# Mutating an antibody Fv against a Nocardia prevent-host-death family protein

The starting design was an antibody Fv set against a prevent-host-death family protein from Nocardia, or possibly one domain of it. No binding was measured: all structures and effects described here were computed.

Target sequence: MHFEEFRAVGALDEEIAADLADVASRYGSYVTISCHGRTVHALVLPMCWDVLQIRAGDLVTVITERGHRPSNDEDRRALQDFVDSFHRLTTPRRAVALQ

Starting heavy (VH) and light (VL) chains: VH: QVQLVQSGAEVKKPGSSVKVSCKASGYTFGDYFLHWVRQAPGQGLEWIGYIYAEYDMIEYNQKFKDKATITADESTNTAYMELSSLRSEDTAVYYCARAYGGLDYWGQGTLVTVSS VL: DIQMTQSPSTLSASVGDRVTITCSASSSVNFVHWYQQKPGKAPKLLIYTTNNLQSGVPARFSGSGSGTEFTLTISSLQPDDFATYYCHQARIKTSTFGQGTKVEVK

Predicted structure:
Amino acid sequence: MHFEEFRAVGALDEEIAADLADVASRYGSYVTISCHGRTVHALVLPMCWDVLQIRAGDLVTVITERGHRPSNDEDRRALQDFVDSFHRLTTPRRAVALQ
Amino acid sequence: QVQLVQSGAEVKKPGSSVKVSCKASGYTFGDYFLHWVRQAPGQGLEWIGYIYAEYDMIEYNQKFKDKATITADESTNTAYMELSSLRSEDTAVYYCARAYGGLDYWGQGTLVTVSS
Amino acid sequence: DIQMTQSPSTLSASVGDRVTITCSASSSVNFVHWYQQKPGKAPKLLIYTTNNLQSGVPARFSGSGSGTEFTLTISSLQPDDFATYYCHQARIKTSTFGQGTKVEVK
Repeated sequence: MHFEEFRAVGALDEEIAADLADVASRYGSYVTISCHGRTVHALVLPMCWDVLQIRAGDLVTVITERGHRPSNDEDRRALQDFVDSFHRLTTPRRAVALQ
Repeated sequence: QVQLVQSGAEVKKPGSSVKVSCKASGYTFGDYFLHWVRQAPGQGLEWIGYIYAEYDMIEYNQKFKDKATITADESTNTAYMELSSLRSEDTAVYYCARAYGGLDYWGQGTLVTVSS
Repeated sequence: DIQMTQSPSTLSASVGDRVTITCSASSSVNFVHWYQQKPGKAPKLLIYTTNNLQSGVPARFSGSGSGTEFTLTISSLQPDDFATYYCHQARIKTSTFGQGTKVEVK
């Protein structure tokens, strides 16, 4: 079991949820994401992303657990890929311009 | 051991209703979507709807929105589907199935026969 | 609703054949799942999320595709593989099965 806890840089939407489910689908690991004491499986995130109520600054936890063909490296790679993708996909396309 | 056990076969008259149960064991019932799927004799699979009991989320295939009512009782780890105003074309095997990604565990099916 | 169309509807094959079944979605989907069903039995999950083999499923089964086009391949058909196969998608709020592909003895 591997996990990471971080502050969200932005909210989810339908498109981001679908992209995160695609990331999770590359791995045999069980991937869960939690916010506000609510937890869902990443593969079904497109159907239920809004129950997490993720907003910028919220504390998010992602956990990877061994699937049917457990590999210590697979869970770690799945976690890293999912969290990196979460940050990339939720970062605003254009940063606030310098004043 | 994940297991879904459904209620027994039913023979019903047109215009009546039926309530099929699906008792889950071996996992945390509310943490997973539970789907209902039907199969008429000699036909393919047809999705009816799902429930995500932890968050009280329920969705239906538009075709069944006025036909089926899906509920759950988390205290007994049991999902229910009620079919109303039964017609002969509702004769089918009805399955419940758990979803993680795909529908990885299925109940044994419940045959509902609607005849006069 | 997203419609899933399988091709072919019926396929005659011999033991040892390479079998390919296709599933076309009416609009883009994330991934599909594949099920095997034998008469009188509940469907059995073979492949989830396009290309992940379910536990206990033989390695001769594989899946691929993206967007609107997906395939299930059986590399060398075995006697146990004569069955009906369904693709399935569950994108945002709704779920749809393909109409099925029956693989039968040639």

Numbering is sequential along each chain. Antibody residues are marked heavy or light, and all others belong to the target.

The heavy chain presented mostly aromatic side chains. Heavy Tyr32, Tyr52, Tyr55 and Tyr100 lay against target strands bearing Tyr30 and Arg38 to His41, while heavy Phe33, Tyr50 and Met57 covered Val44, Met47, Cys48 and Val51. The light chain ran along the helical surface from Glu14 to Ser25. Each design was compared with the reference, the best design up to that point.

## 1. Heavy Phe33Tyr + heavy Tyr100Leu + light Tyr48His + light Thr49Leu

With these mutations, predicted recognition of the target deteriorated sharply, and no reliable pose emerged. Heavy Phe33 had rested on Val44, Met47 and Cys48, and heavy Tyr100 on Tyr30, His41 and Leu43, with a hydrogen bond to the Val31 backbone. Light Thr49 had met Ser25 and Leu43, while framework light Tyr48 only grazed Gly28. No single mutation could be blamed.

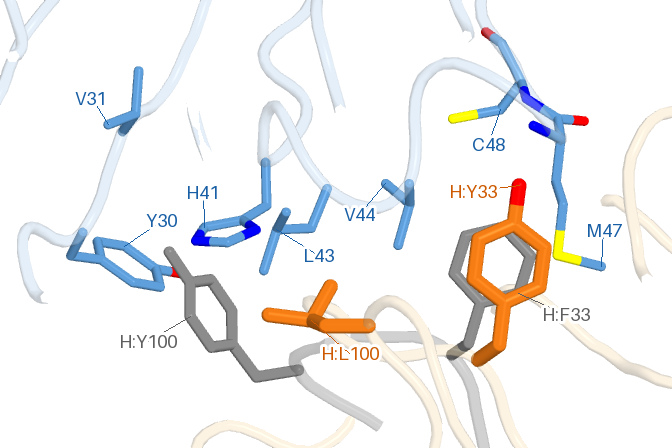
Heavy Tyr100Leu and Phe33Tyr, with old side chains in gray, new ones in orange and target residues, including Tyr30, His41, Val44 and Met47, in blue. Throughout, dashed lines are the polar contacts of just the one model drawn; the text counts only contacts that most of the models share.

## 2. Heavy Tyr32Asn + heavy Tyr55Ala

Predicted affinity for this pair worsened greatly, and the complex could not be modelled with confidence. Heavy Tyr32 had packed against His41. Heavy Tyr55, in CDR-H2, had contacted Arg38 and Val51 and hydrogen-bonded to the Thr39 backbone. Removing both rings plausibly left too little surface against the target strand.

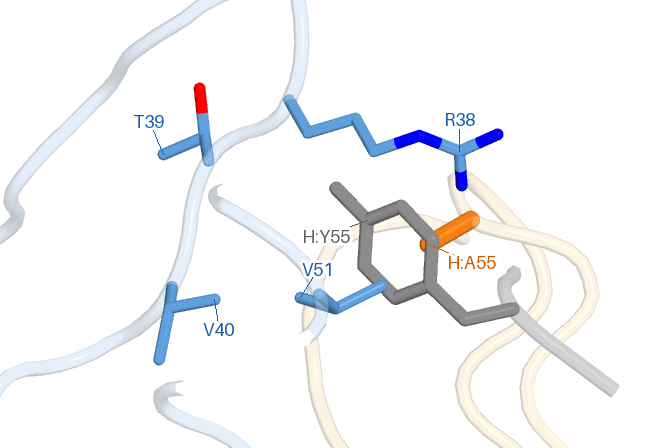
Heavy Tyr55Ala beside Arg38, Thr39, Val40 and Val51.

## 3. Heavy Phe33Trp + heavy Tyr50Gln + heavy Tyr52Gly + light Asn30Arg

This combination hurt modelled binding severely, leaving the pose uncertain. It enlarged heavy residue 33 and removed the rings that heavy Tyr50 and Tyr52 had placed against Met47, Val40 and Cys48. It also replaced light Asn30, which had bonded to the Ala18 backbone, with a long cation. Crowding or lost packing could each have contributed.

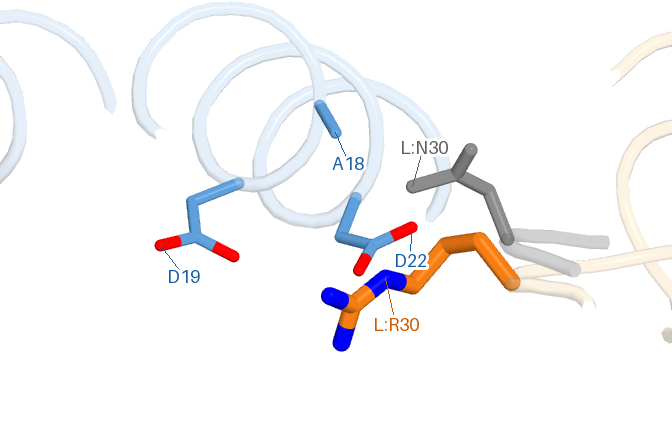
Light Asn30Arg, overlaid on the earlier design's pose, near Ala18, Asp19 and Asp22.

## 4. Heavy Tyr32Met + heavy Tyr55Phe

These mutations were expected to lower affinity substantially, and gave no dependable pose. Phenylalanine preserved the ring at heavy 55 but lacked the hydroxyl that could bond to the Thr39 backbone. That loss may have mattered, although the ring of heavy Tyr32 against His41 was removed too, as in design 2.

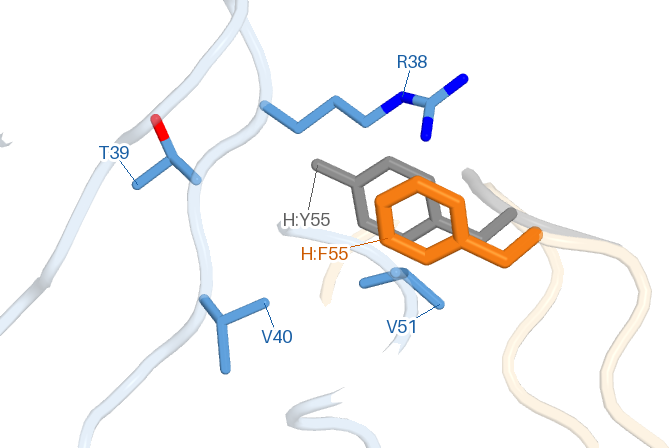
Heavy Tyr55Phe with Arg38, Thr39, Val40 and Val51.

## 5. Heavy Tyr55Thr + heavy Tyr100Phe + light Leu53Val + light Ile92Val

When these mutations were made, computed recognition fell steeply and the placement of the Fv became unreliable. Both heavy tyrosines had hydrogen-bonded to the target backbone; threonine probably could not reach as far, and phenylalanine had no hydroxyl. Light Ile92 had lain against Glu14, and light Leu53 had made no stable contact. Their separate effects were unresolved.

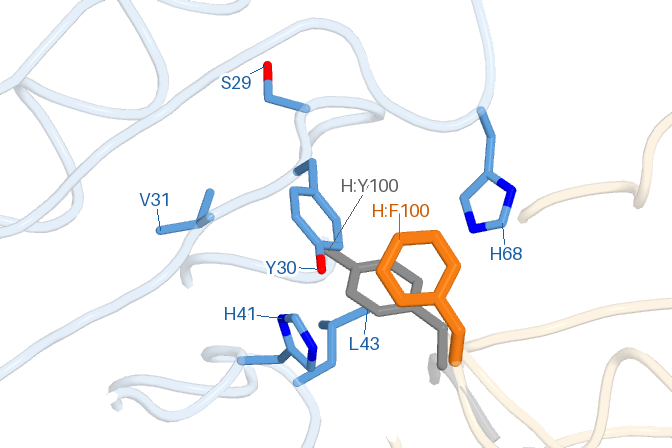
Heavy Tyr100Phe among Tyr30, Val31, His41 and Leu43.

## 6. Heavy Asp31Asn + heavy Tyr55Glu + light Phe31Leu + light Ile92His

Modelled affinity for this set was much worse, without a credible pose. Glutamate at heavy 55 might have paired with Arg38, but offered no ring to cover Val51. Light Phe31 had packed against Ala21 and Ser25, and light Ile92 against Glu14; heavy Asp31 had only brushed His41. Every replacement of heavy Tyr55 so far had fared badly, though always alongside other mutations.

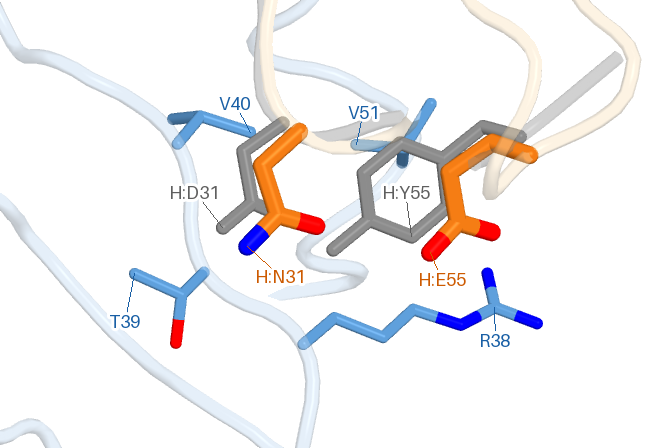
Heavy Tyr55Glu and Asp31Asn, overlaid on the earlier design's pose, with Arg38, Thr39, Val40 and Val51.

## 7. Light Ser55Tyr

This mutation left predicted binding essentially unchanged and was not retained. The serine, in CDR-L2, had no lasting target contact, and the tyrosine only just reached His68. The position appeared too peripheral for a larger side chain to help.

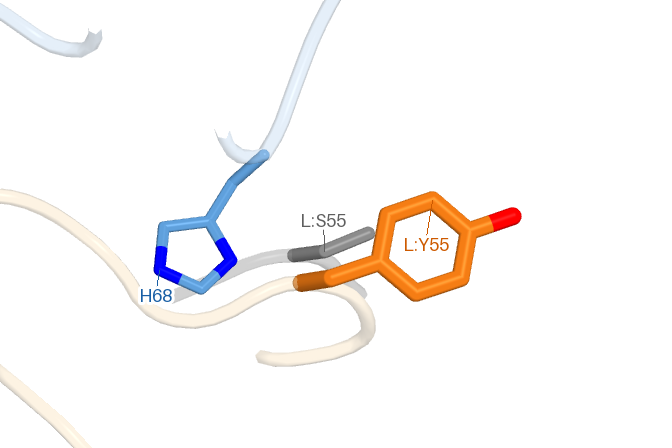
Light Ser55Tyr near His68.

## 8. Light Ile92Lys

Light Ile92Lys was expected to raise affinity, and this design became the reference. The isoleucine, in CDR-L3, had simply packed against Glu14. Lysine preserved that packing and added a hydrogen bond to Glu14 through its backbone. A positive charge plausibly suited this acidic surface, although no salt bridge from the lysine appeared in this model.

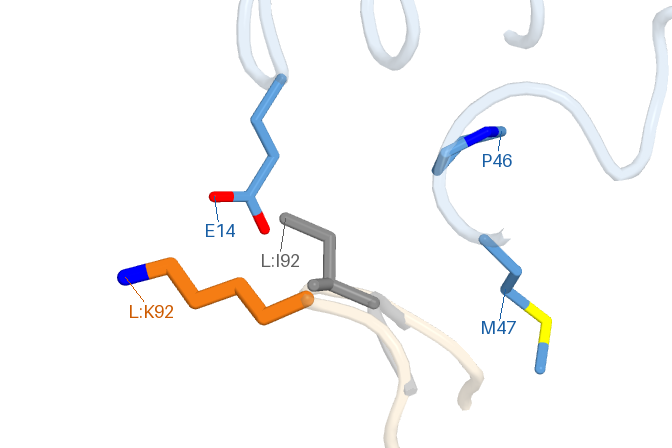
Light Ile92Lys with Glu14, Pro46 and Met47.

## 9. Light Asn30Ser + light Phe31Ile

With this CDR-L1 pair, predicted recognition improved, and both mutations were carried forward. Light residue 30 lost its hydrogen bond to the Ala18 backbone and residue 31 its packing on Ala21; the smaller replacements made only glancing contacts around Ala18 and Asp22.

Light Thr49 gained contact with Asp22, and light Asn52 exchanged its bond to the Ser25 backbone for one to the side chain. Heavy Tyr50 drew away from Met47, and heavy Met57 from Cys48. The Fv seemed to have resettled, but the contacts did not clearly explain the gain.

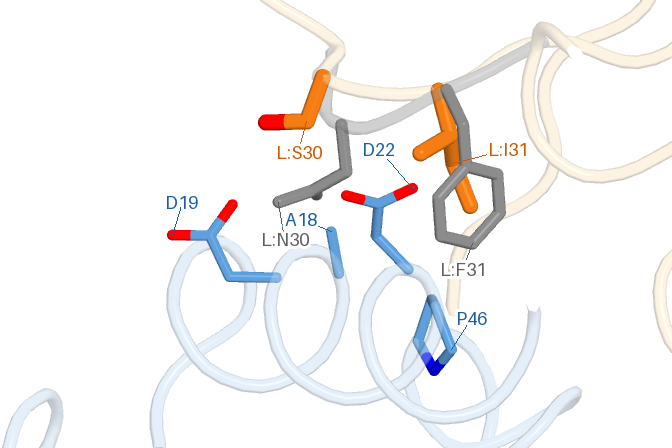
Light Phe31Ile and Asn30Ser, with the old binder overlaid on the new pose, near Ala18, Asp19, Asp22 and Pro46.

## 10. Heavy His35Arg + heavy Tyr50Phe + light Val29Thr + light Arg91Trp

Computed affinity for this design dropped far below that of the reference, and no trustworthy pose was found. Light Arg91 had packed against Glu14, so tryptophan put a bulky, neutral group by an acidic surface. Heavy His35 and Tyr50 had been in marginal contact with Met47, and light Val29 with Ala18. An arginine near the nonpolar Met47 was another possible liability.

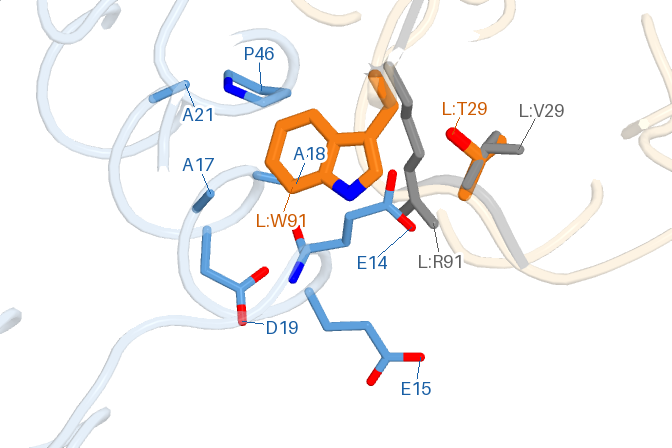
Light Arg91Trp and Val29Thr, overlaid on the earlier design's pose, near Glu14, Glu15, Ala18 and Pro46.

## 11. Light Ala90Asp

This single mutation greatly weakened modelled binding. The alanine, in CDR-L3, had packed against Met47, whereas the aspartate hardly reached it. Light Thr49 and Asn52 also lost contacts with Asp22 and Ser25. Renewed heavy-chain packing on Met47 and Cys48, and a salt bridge from light Lys93 to Asp50, did not compensate. A carboxylate beside the hydrophobic methionine was the likely cost.

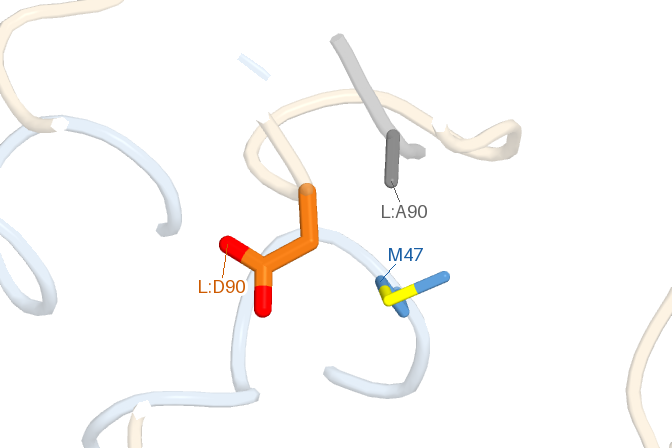
Light Ala90Asp beside Met47.

## 12. Heavy Met57Leu + light Ser30Thr + light Ile31Phe + light Lys92Ile

Together these were expected to lower affinity, and were not kept. Heavy Leu57 added Cys48 to the existing Val51 contact, light Thr30 met Asp22, and light Phe31 returned to Ala21 and Ser25. However, light Lys92, which in the reference formed a salt bridge with Asp50 and a backbone bond with Pro46, gave way to an isoleucine that only packed against Glu14. That reversal was a plausible cause, consistent with design 8, but was not isolated here.

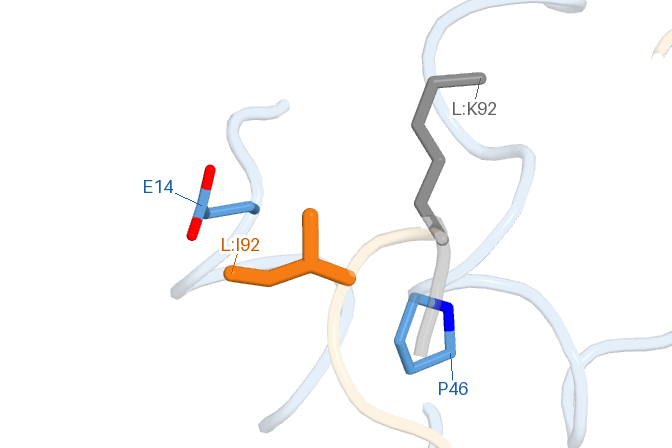
Light Lys92Ile, with the old binder overlaid on the new pose, near Glu14 and Pro46.

## 13. Heavy Tyr100Glu

When this CDR-H3 mutation was made alone, predicted recognition deteriorated. The tyrosine had spanned Tyr30, His41 and Leu43, but the glutamate retained only His41, from which heavy Tyr32 also withdrew. Light Ser30 gained a hydrogen bond to Asp19. The lost aromatic packing apparently outweighed it, and the reference stood.

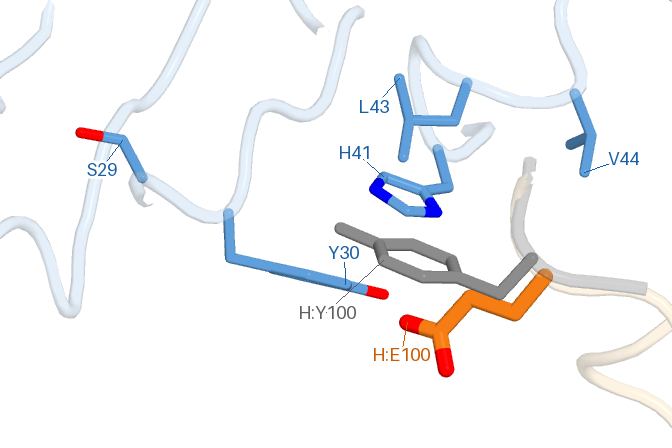
Heavy Tyr100Glu among Tyr30, His41, Leu43 and Val44.

## 14. Heavy Phe33Leu + heavy Tyr100Glu + light Ile31Phe + light Asn52Lys

Predicted affinity for this combination improved, making it the new reference. Heavy Leu33 kept Val44 but released Met47 and Cys48, while heavy Tyr50 and framework heavy Trp47 closed on Met47, the tyrosine also bonding to its backbone. Heavy Glu100 packed against Tyr30 alone, and heavy Tyr32 left His41.

Light Phe31 now covered Ala21, Asp22, Ser25 and Leu43. Light Lys52 reached beyond Ser25 to Tyr27, bonding to the backbone of both. Because heavy Tyr100Glu had been unfavorable alone, the other mutations probably offset it or changed its surroundings; none could be credited individually.

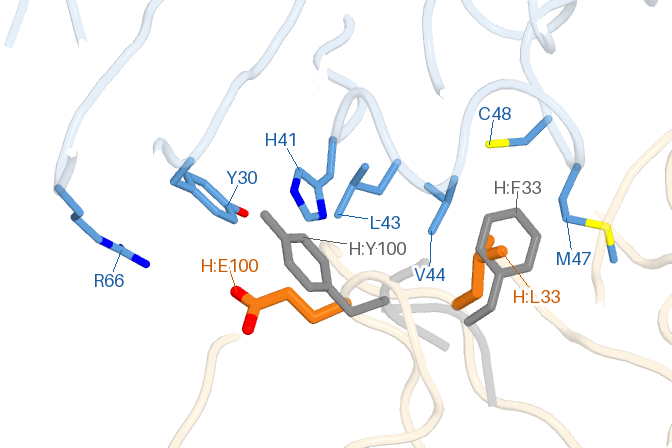
Heavy Tyr100Glu and Phe33Leu with Tyr30, His41, Leu43, Val44, Met47 and Cys48.

## 15. Heavy Tyr52Leu

This mutation made little difference to computed binding and was not adopted. Leucine maintained the packing on Cys48 but lost the tyrosine's hydrogen bond to the Thr39 backbone. Contacts from heavy Trp47 to Met47 and from light Lys52 to the Tyr27 backbone also lapsed. Nonpolar bulk seemed sufficient at this position.

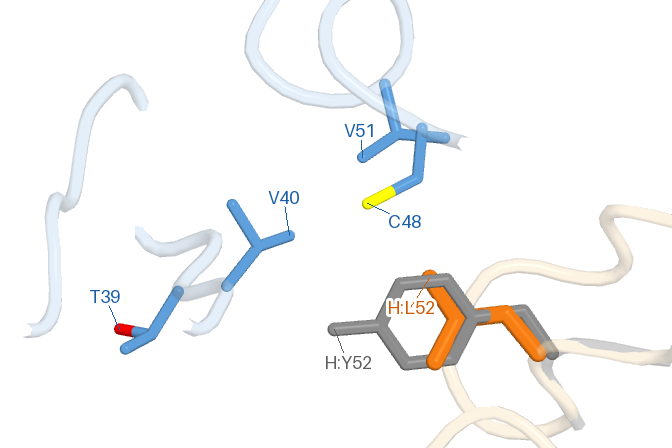
Heavy Tyr52Leu beside Thr39, Val40, Cys48 and Val51.

## 16. Light Arg91His + light Lys92Leu

This pair was expected to leave affinity about the same, so the reference was kept. Both original residues had formed salt bridges with Glu15. Light His91 instead packed against Pro46, and light Leu92 stayed on Glu14 without the backbone bond to Pro46. The salt bridges thus appeared dispensable here, perhaps because new packing offset their loss.

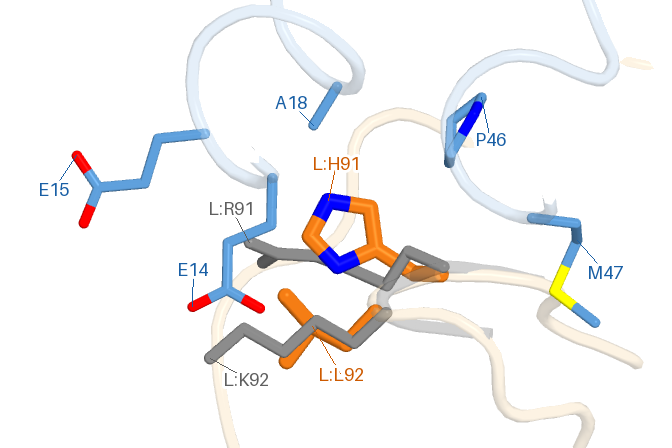
Light Arg91His and Lys92Leu with Glu14, Glu15, Ala18, Pro46 and Met47.

## The final design and what the target favors

Design 14 was the best overall, with a confidently modelled interface and predicted binding far better than at the start. It carried heavy Phe33Leu + heavy Tyr100Glu + light Asn30Ser + light Asn52Lys + light Ile92Lys, with light Phe31 restored.

Final sequences: VH: QVQLVQSGAEVKKPGSSVKVSCKASGYTFGDYLLHWVRQAPGQGLEWIGYIYAEYDMIEYNQKFKDKATITADESTNTAYMELSSLRSEDTAVYYCARAEGGLDYWGQGTLVTVSS VL: DIQMTQSPSTLSASVGDRVTITCSASSSVSFVHWYQQKPGKAPKLLIYTTNKLQSGVPARFSGSGSGTEFTLTISSLQPDDFATYYCHQARKKTSTFGQGTKVEVK

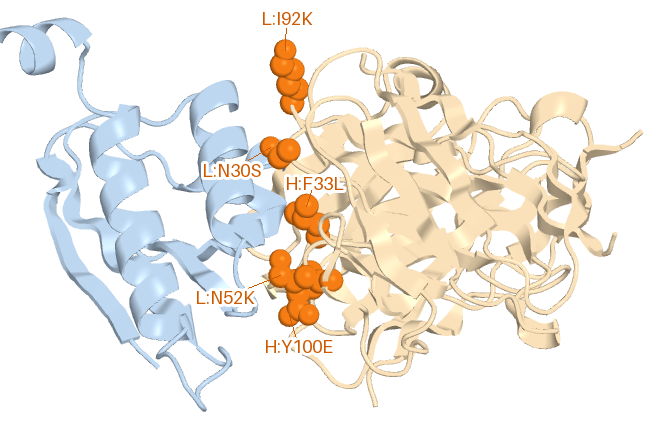
The final complex, with the target in pale blue, the Fv in pale orange and side chains differing from the start as orange spheres.

The predictions favored nonpolar cover for the patch from Val44 to Val51, supplied by heavy Leu33, Trp47, Tyr50 and Met57, a tyrosine or leucine at heavy 52, and a small, uncharged residue at light 90. They supported keeping heavy Tyr55 against Arg38, Thr39 and Val51, although it was never tested alone.

Along the Ala18 to Tyr27 stretch, the favored combination was a small polar residue at light 30, a ring at light 31 and a long hydrogen-bond donor at light 52. Basic residues at light 91 to 93 complemented Glu14, Glu15 and Asp50. Lysine was preferred to isoleucine at light 92, though histidine and leucine together were tolerated at 91 and 92.

The predictions argued against a carboxylate beside Met47, against replacing heavy Tyr100 with glutamate without accompanying mutations, and against stripping several heavy-chain tyrosines at once.